# Mutating an antibody Fv against a Thorarchaeota DUF5659 protein

The target is a DUF5659 domain-containing protein from a Thorarchaeota archaeon.

Target sequence: MESYKTSDIVLAAYLRLSGCQIIGIEKEGRQGTFVFASVDESLIRTFGLGNATVEPVAFHGAIRQLTTSVRLVDA

Starting Fv, numbered sequentially along each chain: VH: EVQLVESGGGLVQPGGSLRLSCAASGFTSSNYADHWVRQAPGKGLEWVASIFTWIGLPSYADSVKGRFTISADTSKNTAYLQMNSLRAEDTAVYYCARIEFSDGDSGYLEPSDIYWGQGTLVTVSS VL: DIQMTQSPSSLSASVGDRVTITCRASQSISDNLAWYQQKPGKAPKLLIYSASTLRSGVPSRFSGSRSGTDFTLTISSLQPEDFATYYCQQLRLPSTFGQGTKVEIK

Here is the predicted structure of the unmutated complex.
Amino acid sequence: MESYKTSDIVLAAYLRLSGCQIIGIEKEGRQGTFVFASVDESLIRTFGLGNATVEPVAFHGAIRQLTTSVRLVDA
Amino acid sequence: EVQLVESGGGLVQPGGSLRLSCAASGFTSSNYADHWVRQAPGKGLEWVASIFTWIGLPSYADSVKGRFTISADTSKNTAYLQMNSLRAEDTAVYYCARIEFSDGDSGYLEPSDIYWGQGTLVTVSS
Amino acid sequence: DIQMTQSPSSLSASVGDRVTITCRASQSISDNLAWYQQKPGKAPKLLIYSASTLRSGVPSRFSGSRSGTDFTLTISSLQPEDFATYYCQQLRLPSTFGQGTKVEIK
Repeated sequence: MESYKTSDIVLAAYLRLSGCQIIGIEKEGRQGTFVFASVDESLIRTFGLGNATVEPVAFHGAIRQLTTSVRLVDA
Repeated sequence: EVQLVESGGGLVQPGGSLRLSCAASGFTSSNYADHWVRQAPGKGLEWVASIFTWIGLPSYADSVKGRFTISADTSKNTAYLQMNSLRAEDTAVYYCARIEFSDGDSGYLEPSDIYWGQGTLVTVSS
Repeated sequence: DIQMTQSPSSLSASVGDRVTITCRASQSISDNLAWYQQKPGKAPKLLIYSASTLRSGVPSRFSGSRSGTDFTLTISSLQPEDFATYYCQQLRLPSTFGQGTKVEIK
């Protein structure tokens, strides 16, 4: 399994709600890149086609959790 | 009410291993970070390791990287510190601490309190 | 890593004195700073979190402030129970503590 990286917090929150595991955060200035252990390519395709769906409260919570993680990790 | 209790300290020879536990009770927040902090006799506080429990990401002080592993079992409300390849300079009281986070008006989680346990003594001596 | 430079390392004061302890971060930490009091043989006790928020139950004579990367703990009128060692901690990861300030009776 290969790691997957994204700096798109919307995609990262979707992947996290879909059960993908974050194994690291890489910082470039104030911007964070989330590193996932592995990601099923079908999730990336669904997101890219505009077909991804989420429960709104859970999604908002995931965004806040990821934003907090980026704020607290030192580059 | 809320409580953190460390256990697992003791006397160990250099090169040995110990596993510390931090059992939490009475907490209601699902968003928290667990920390291990140590204090050598007569010295200041030194941060050792942390884990964001919402994503399971660990972080370590340079002095312990590769030797110590922090983990959390959220189903047991317990954090652990596995200490391997122990050295005399690791001798300290080890505290666990929990930072609780809550929703605020910002776009991120904000600290709402920080709790400490009583500490457990680790002595590394031949 | 973010270094915290705490000063002074010790001070002598009398009951009723205004005491000021400072911590400087080597780079921005926003408001991610806590202040602790520690007495011999005891765990640290939280006084201030988020740089300036007084923890519930902590006397109002304690206050915290921030100016950029400079953080200050103030005790407006020192009491006998305030003779202790004080630490700041920056809470970004990796986290770091200041070296501590021992407040002793004059």

All structures and binding effects here come from computed models of the complex, not from measurements.

## VH F101T/Y108W

What happens when one CDR-H3 aromatic becomes threonine and another grows?

Prediction: Binding is expected to weaken. VH T101 loses the phenylalanine's packing against target T68 and L72. VH W108 still lies against target T68 and R71, but gives up T67 and the hydrogen bond to R71. Either mutation could be responsible.

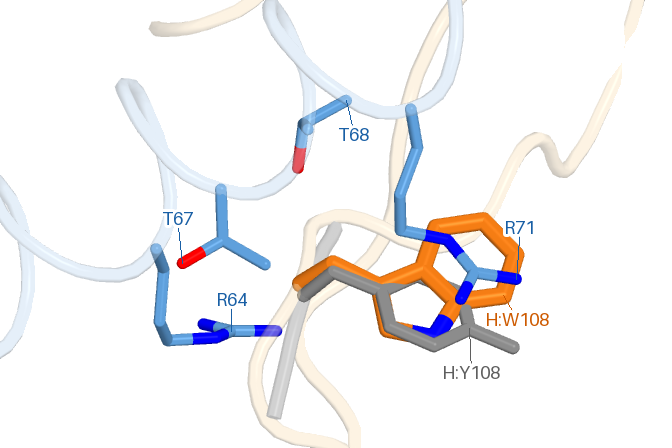
VH Y108W beside target R64, T67, T68 and R71, with the old side chain gray, the new one orange and the target blue. These views use one predicted model apiece and draw its polar contacts as dashes; a bond that most other predictions lack is treated as absent in the text.

## VH L57E

How does glutamate fare in place of this CDR-H2 leucine?

Prediction: Modelled affinity falls sharply. The leucine covers target I22, I23, G24 and I25, while the glutamate cannot be placed reliably. A charge probably suits this greasy stretch poorly.

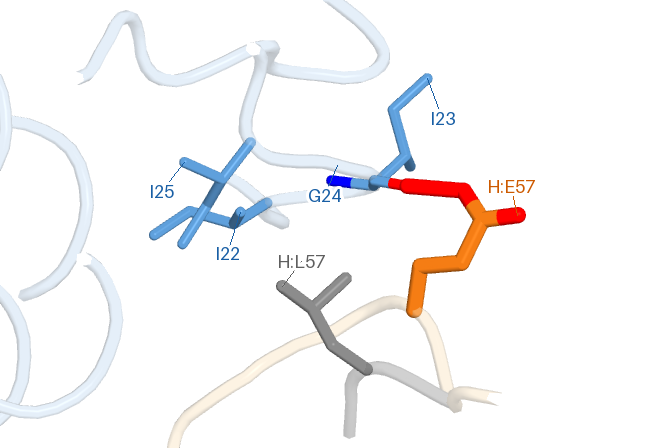
VH L57E with target I22, I23, G24 and I25.

## VL L91M

Does a more flexible hydrophobic residue matter in CDR-L3?

Prediction: Computed affinity hardly moves. Leucine and methionine both only graze target L72, so little is at stake.

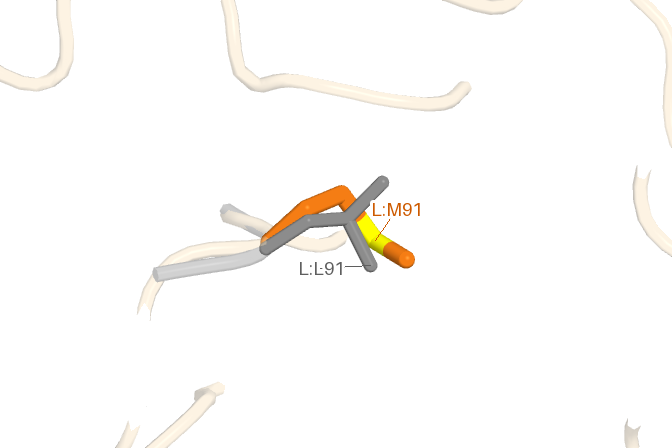
VL L91M, with no target residue near enough to show.

## VH Y108G

What if this CDR-H3 side chain is removed altogether?

Prediction: The mutant is predicted to bind about as well as the incumbent. The tyrosine's packing on target T67, T68 and R71 disappears, along with its hydrogen bonds. However, R71 gains a salt bridge to VH E110 and a hydrogen bond to the VH L109 backbone, which may compensate.

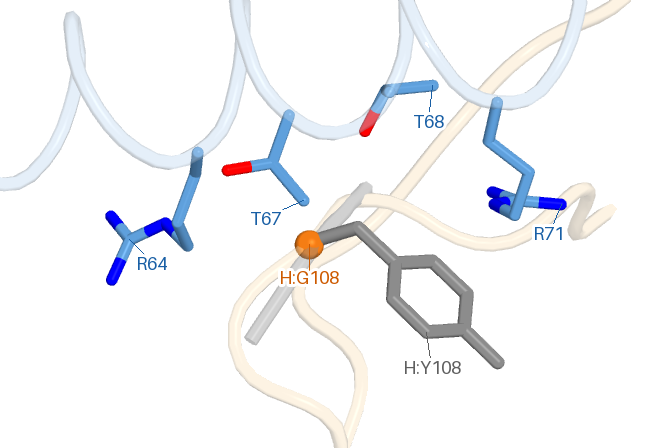
VH Y108G with target R64, T67, T68 and R71.

## VH I55L/F101Y

What do conservative swaps in CDR-H2 and CDR-H3 do together?

Prediction: They leave predicted affinity about level. VH L55 rests on target R16 as isoleucine does, and VH Y101 keeps target L72 but not T68. New hydrogen bonds, from VH G107 to target T67 and VL S30 to target R71, may offset contacts lost by VH Y108.

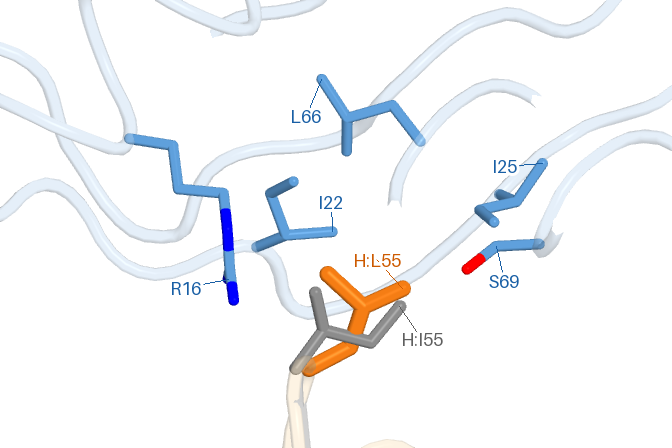
VH I55L with target R16, I22, I25, L66 and S69.

## VL N32D

How does a negative charge in CDR-L1 affect binding?

Prediction: There is no clear predicted gain or loss. The asparagine only brushes target L72, whereas aspartate forms a salt bridge with target R71. VL R92 now also sits near R71, and repulsion between the arginines may cancel the benefit.

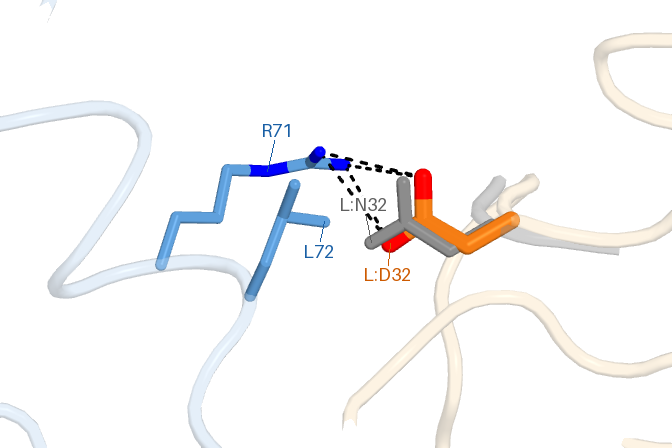
VL N32D with target R71 and L72.

## VH G107Y

What comes of giving a CDR-H3 glycine a large ring?

Prediction: Modelled binding stays much the same. Where glycine makes little contact, tyrosine packs against target I63 and T67 and hydrogen-bonds to T67 through its backbone. Neighbouring VH Y108 loses contacts with target R64 and T68, suggesting an even trade.

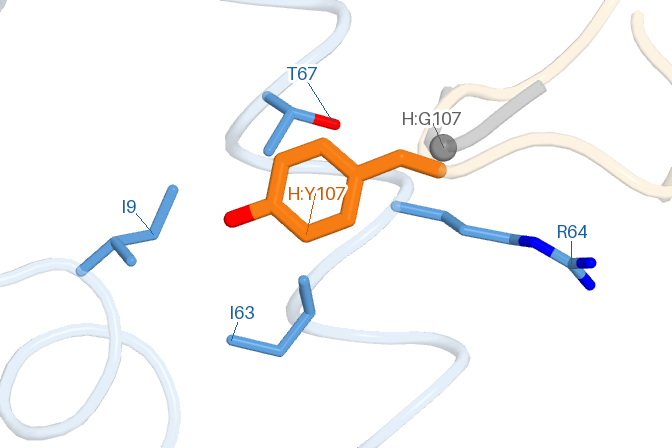
VH G107Y with target I9, I63, R64 and T67.

## VH L57S

How does a small, uncharged polar residue compare with this leucine?

Prediction: The mutant is predicted to bind worse. Serine touches target I23 and hydrogen-bonds to its backbone, but cannot span I22 through I25. Together with the glutamate result, this suggests that the patch needs hydrophobic cover.

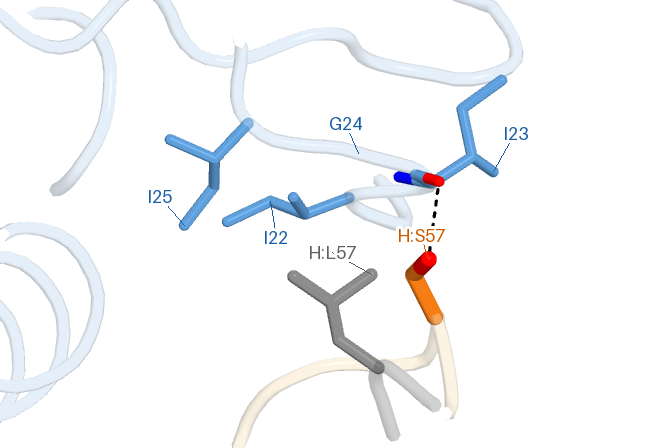
VH L57S with target I22, I23, G24 and I25.

## VL R92L

What if a CDR-L3 arginine turns hydrophobic?

Prediction: Expected affinity is essentially unchanged. Leucine removes a positive charge near target K27 and packs against target L72, but forfeits the hydrogen bond to the target R71 backbone. These effects may balance.

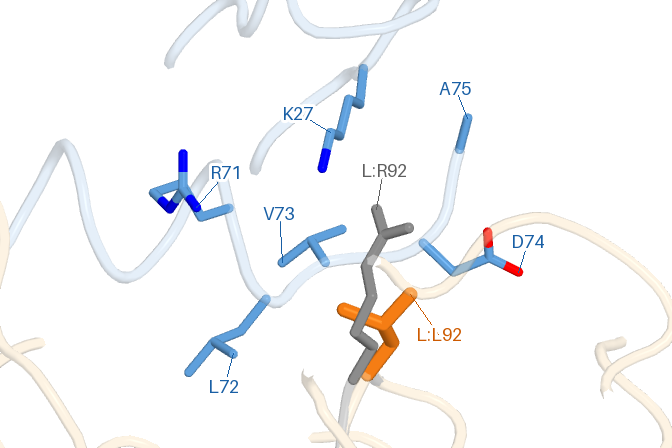
VL R92L with target K27 and R71 through A75.

## VH I55L/Y108I

How does the CDR-H2 leucine swap combine with isoleucine in CDR-H3?

Prediction: The pair brings a predicted loss. VH L55 now only skims target R16, and VH I108 keeps target T67 and R71 but loses T68 and both hydrogen bonds. Since VH I55L appears in a neutral pair and VH Y108G is neutral alone, neither mutation can be blamed with confidence.

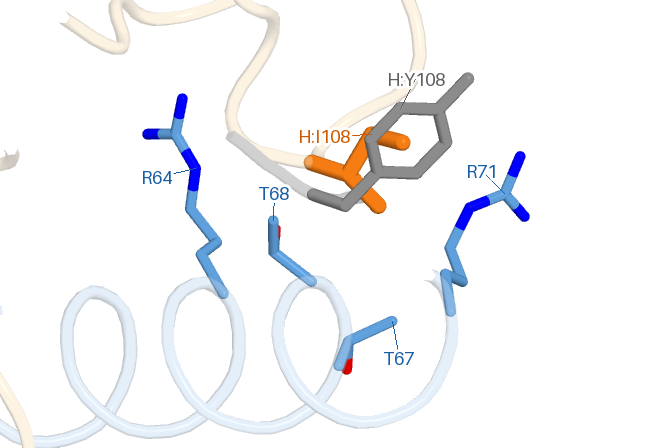
VH Y108I with target R64, T67, T68 and R71.

## VL R92K

Does it matter which positive residue occupies this CDR-L3 position?

Prediction: Predicted affinity rises, and this mutant replaces the starting design as the incumbent. Lysine stays near target K27, but trades the hydrogen bond to target R71 for packing on L72 and a salt bridge with D74. VL Q27 also gains a hydrogen bond to D74. Leucine reaches L72 without benefit, so engaging D74 is the likelier explanation.

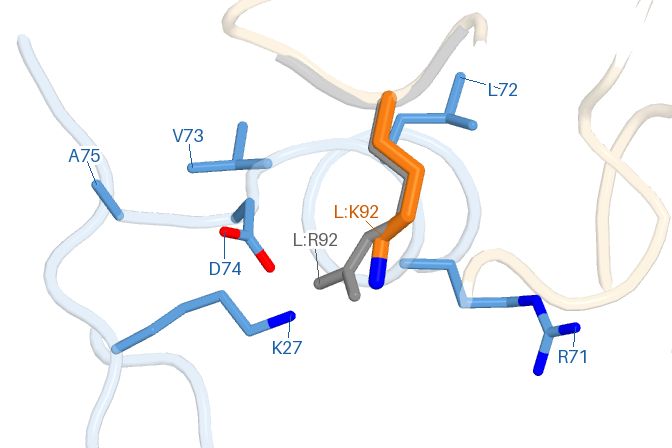
VL R92K with target K27 and R71 through A75.

## VL N32D alongside K92

How does the CDR-L1 aspartate behave with lysine in place?

Prediction: This time computed affinity falls. Aspartate again replaces a glancing contact with a salt bridge to target R71, but VH Y108 loses its hydrogen bond to that arginine, and VH D103 its packing on target R64. Other contacts form, so the cause is unclear, but the mutation's effect appears to depend on its neighbours.

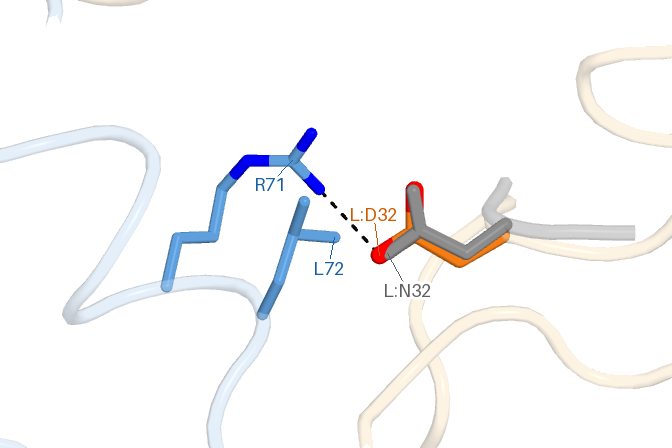
VL N32D beside target R71 and L72.

## VH D103A / VL K92S

What happens when each CDR3 gives up a charge?

Prediction: Modelled binding weakens. VH A103 still touches target R64 but cannot form a salt bridge. VL S92 scarcely reaches target L72 or D74, and VL Q27 lets go of D74 too. Two salt bridges vanish at once, so their costs cannot be separated.

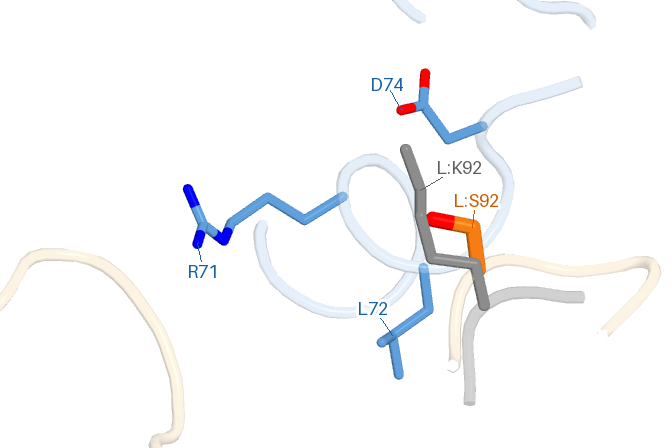
VL K92S with target R71, L72 and D74.

## VH I55P

What does proline do to CDR-H2?

Prediction: It produces a predicted loss. Proline keeps the packing on target R16 and adds I22, but the VH W54 backbone loses its hydrogen bond to R16, and VH F52 leaves target S69. The constrained backbone may shift these neighbours.

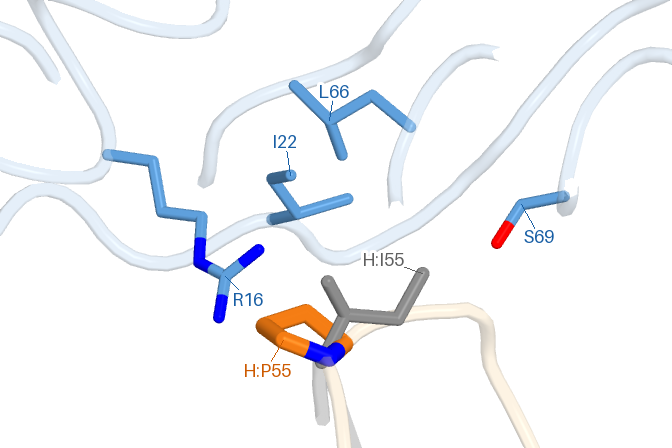
VH I55P with target R16, I22, L66 and S69.

## VH A33V

Does a little more bulk in CDR-H1 make a difference?

Prediction: The mutant is predicted to bind better and becomes the incumbent. Neither alanine nor valine makes lasting contact with the target, yet VH F52 gains packing on target V73, and VH L57 on target I23. Valine may act indirectly by supporting CDR-H2.

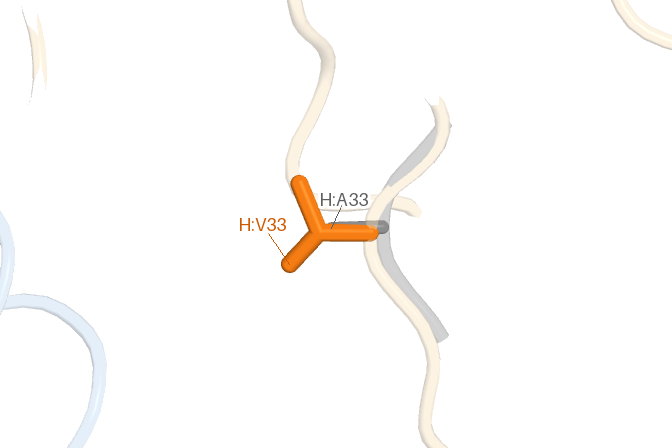
VH A33V, with no target residue close enough to draw.

## VH F52I/G56S

What if CDR-H2 trades a ring for isoleucine and a glycine for serine?

Prediction: The result is a predicted gain, and both mutations join the incumbent. VH I52 holds target S69 and L72 but releases V73, while VH S56 just reaches target Q21. Nearby, VH W54 gains target L72 and VH I55 gains target I22. The loop may settle more snugly, though neither mutation is tested alone.

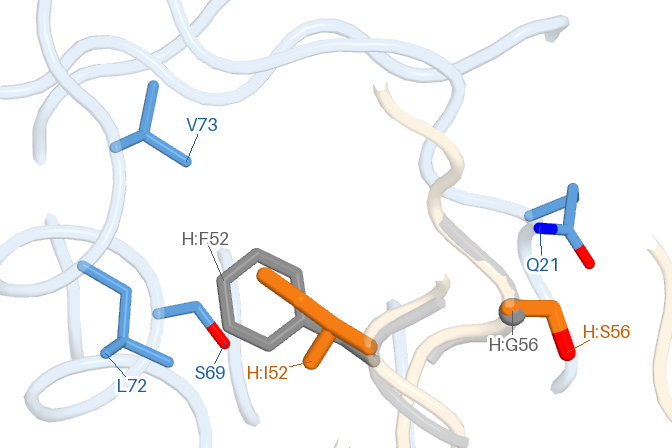
VH F52I/G56S with target Q21, S69, L72 and V73.

## VH N31V/W54S

How do valine in CDR-H1 and serine in CDR-H2 fare together?

Prediction: Predicted affinity drops steeply. VH V31 loses the hydrogen bond to target Q65. VH S54 still touches Q65, but lacks tryptophan's packing on target T68 and L72 and its hydrogen bonds to Q65 and S69. The missing ring is a plausible cause, although the pair does not isolate it.

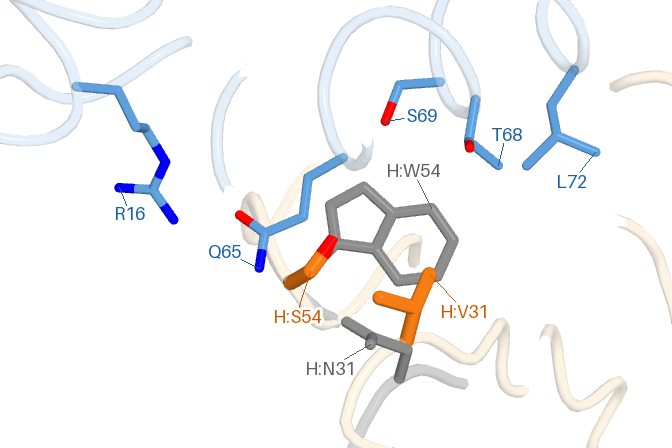
VH N31V/W54S with target R16, Q65, T68, S69 and L72.

## VH L109R

What follows when a CDR-H3 leucine becomes arginine?

Prediction: The mutant is expected to bind worse. The backbone hydrogen bond to target T68 survives, but packing on Q65 and T68 does not. The new charge also lies near target R64, probably adding repulsion.

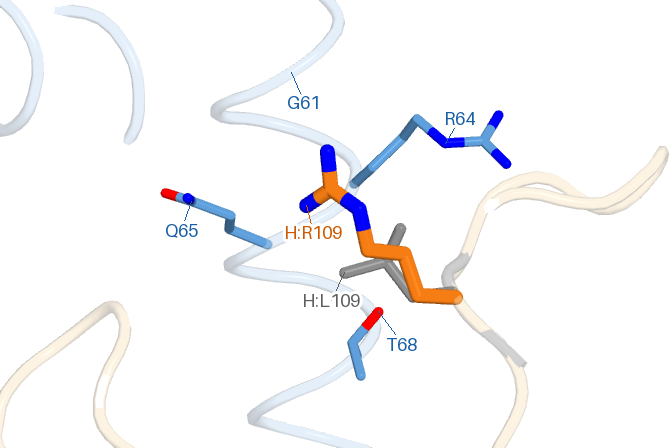
VH L109R with target G61, R64, Q65 and T68.

## The final design: VH A33V/F52I/G56S and VL R92K

The last incumbent is the best design overall, and is predicted to bind far better than the starting Fv.

Final sequence: VH: EVQLVESGGGLVQPGGSLRLSCAASGFTSSNYVDHWVRQAPGKGLEWVASIITWISLPSYADSVKGRFTISADTSKNTAYLQMNSLRAEDTAVYYCARIEFSDGDSGYLEPSDIYWGQGTLVTVSS VL: DIQMTQSPSSLSASVGDRVTITCRASQSISDNLAWYQQKPGKAPKLLIYSASTLRSGVPSRFSGSRSGTDFTLTISSLQPEDFATYYCQQLKLPSTFGQGTKVEIK

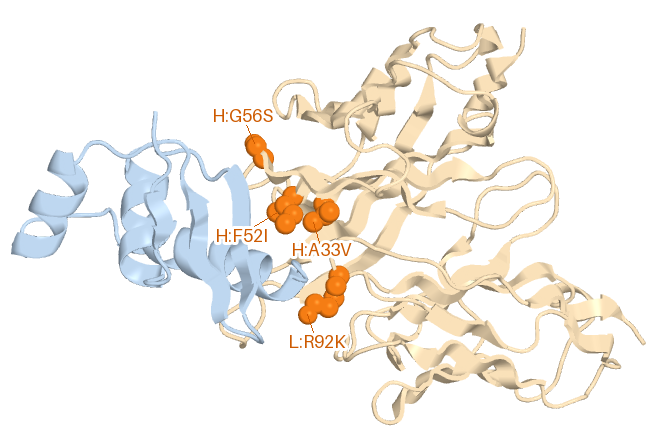
The final complex, with the target pale blue, the binder pale orange and the mutated side chains as orange spheres.

## What this target wants from a binder

The predictions favor hydrophobic and aromatic side chains along the target helix from R64 to L72: VH I52, W54, F101 and L109, with VH N31 hydrogen-bonding to target Q65. Beside the helix, they favor VH I55 against target R16 and I22, and VH L57 over target I23 and I25.

The preferred charges are complementary, with VH D103 at target R64 and VL K92 near target D74, although the final model shows the latter pair packing without a salt bridge. Residues with little direct contact also deserve attention, notably VH V33 and, paired with I52, VH S56.

The models disfavor polar residues at VH 57, proline at VH 55, arginine at VH 109, and replacing VH N31 and W54 together. Extra contacts around target T67 and R71 bring no predicted gain in these mutants, so a new contact is best weighed against what its neighbours give up.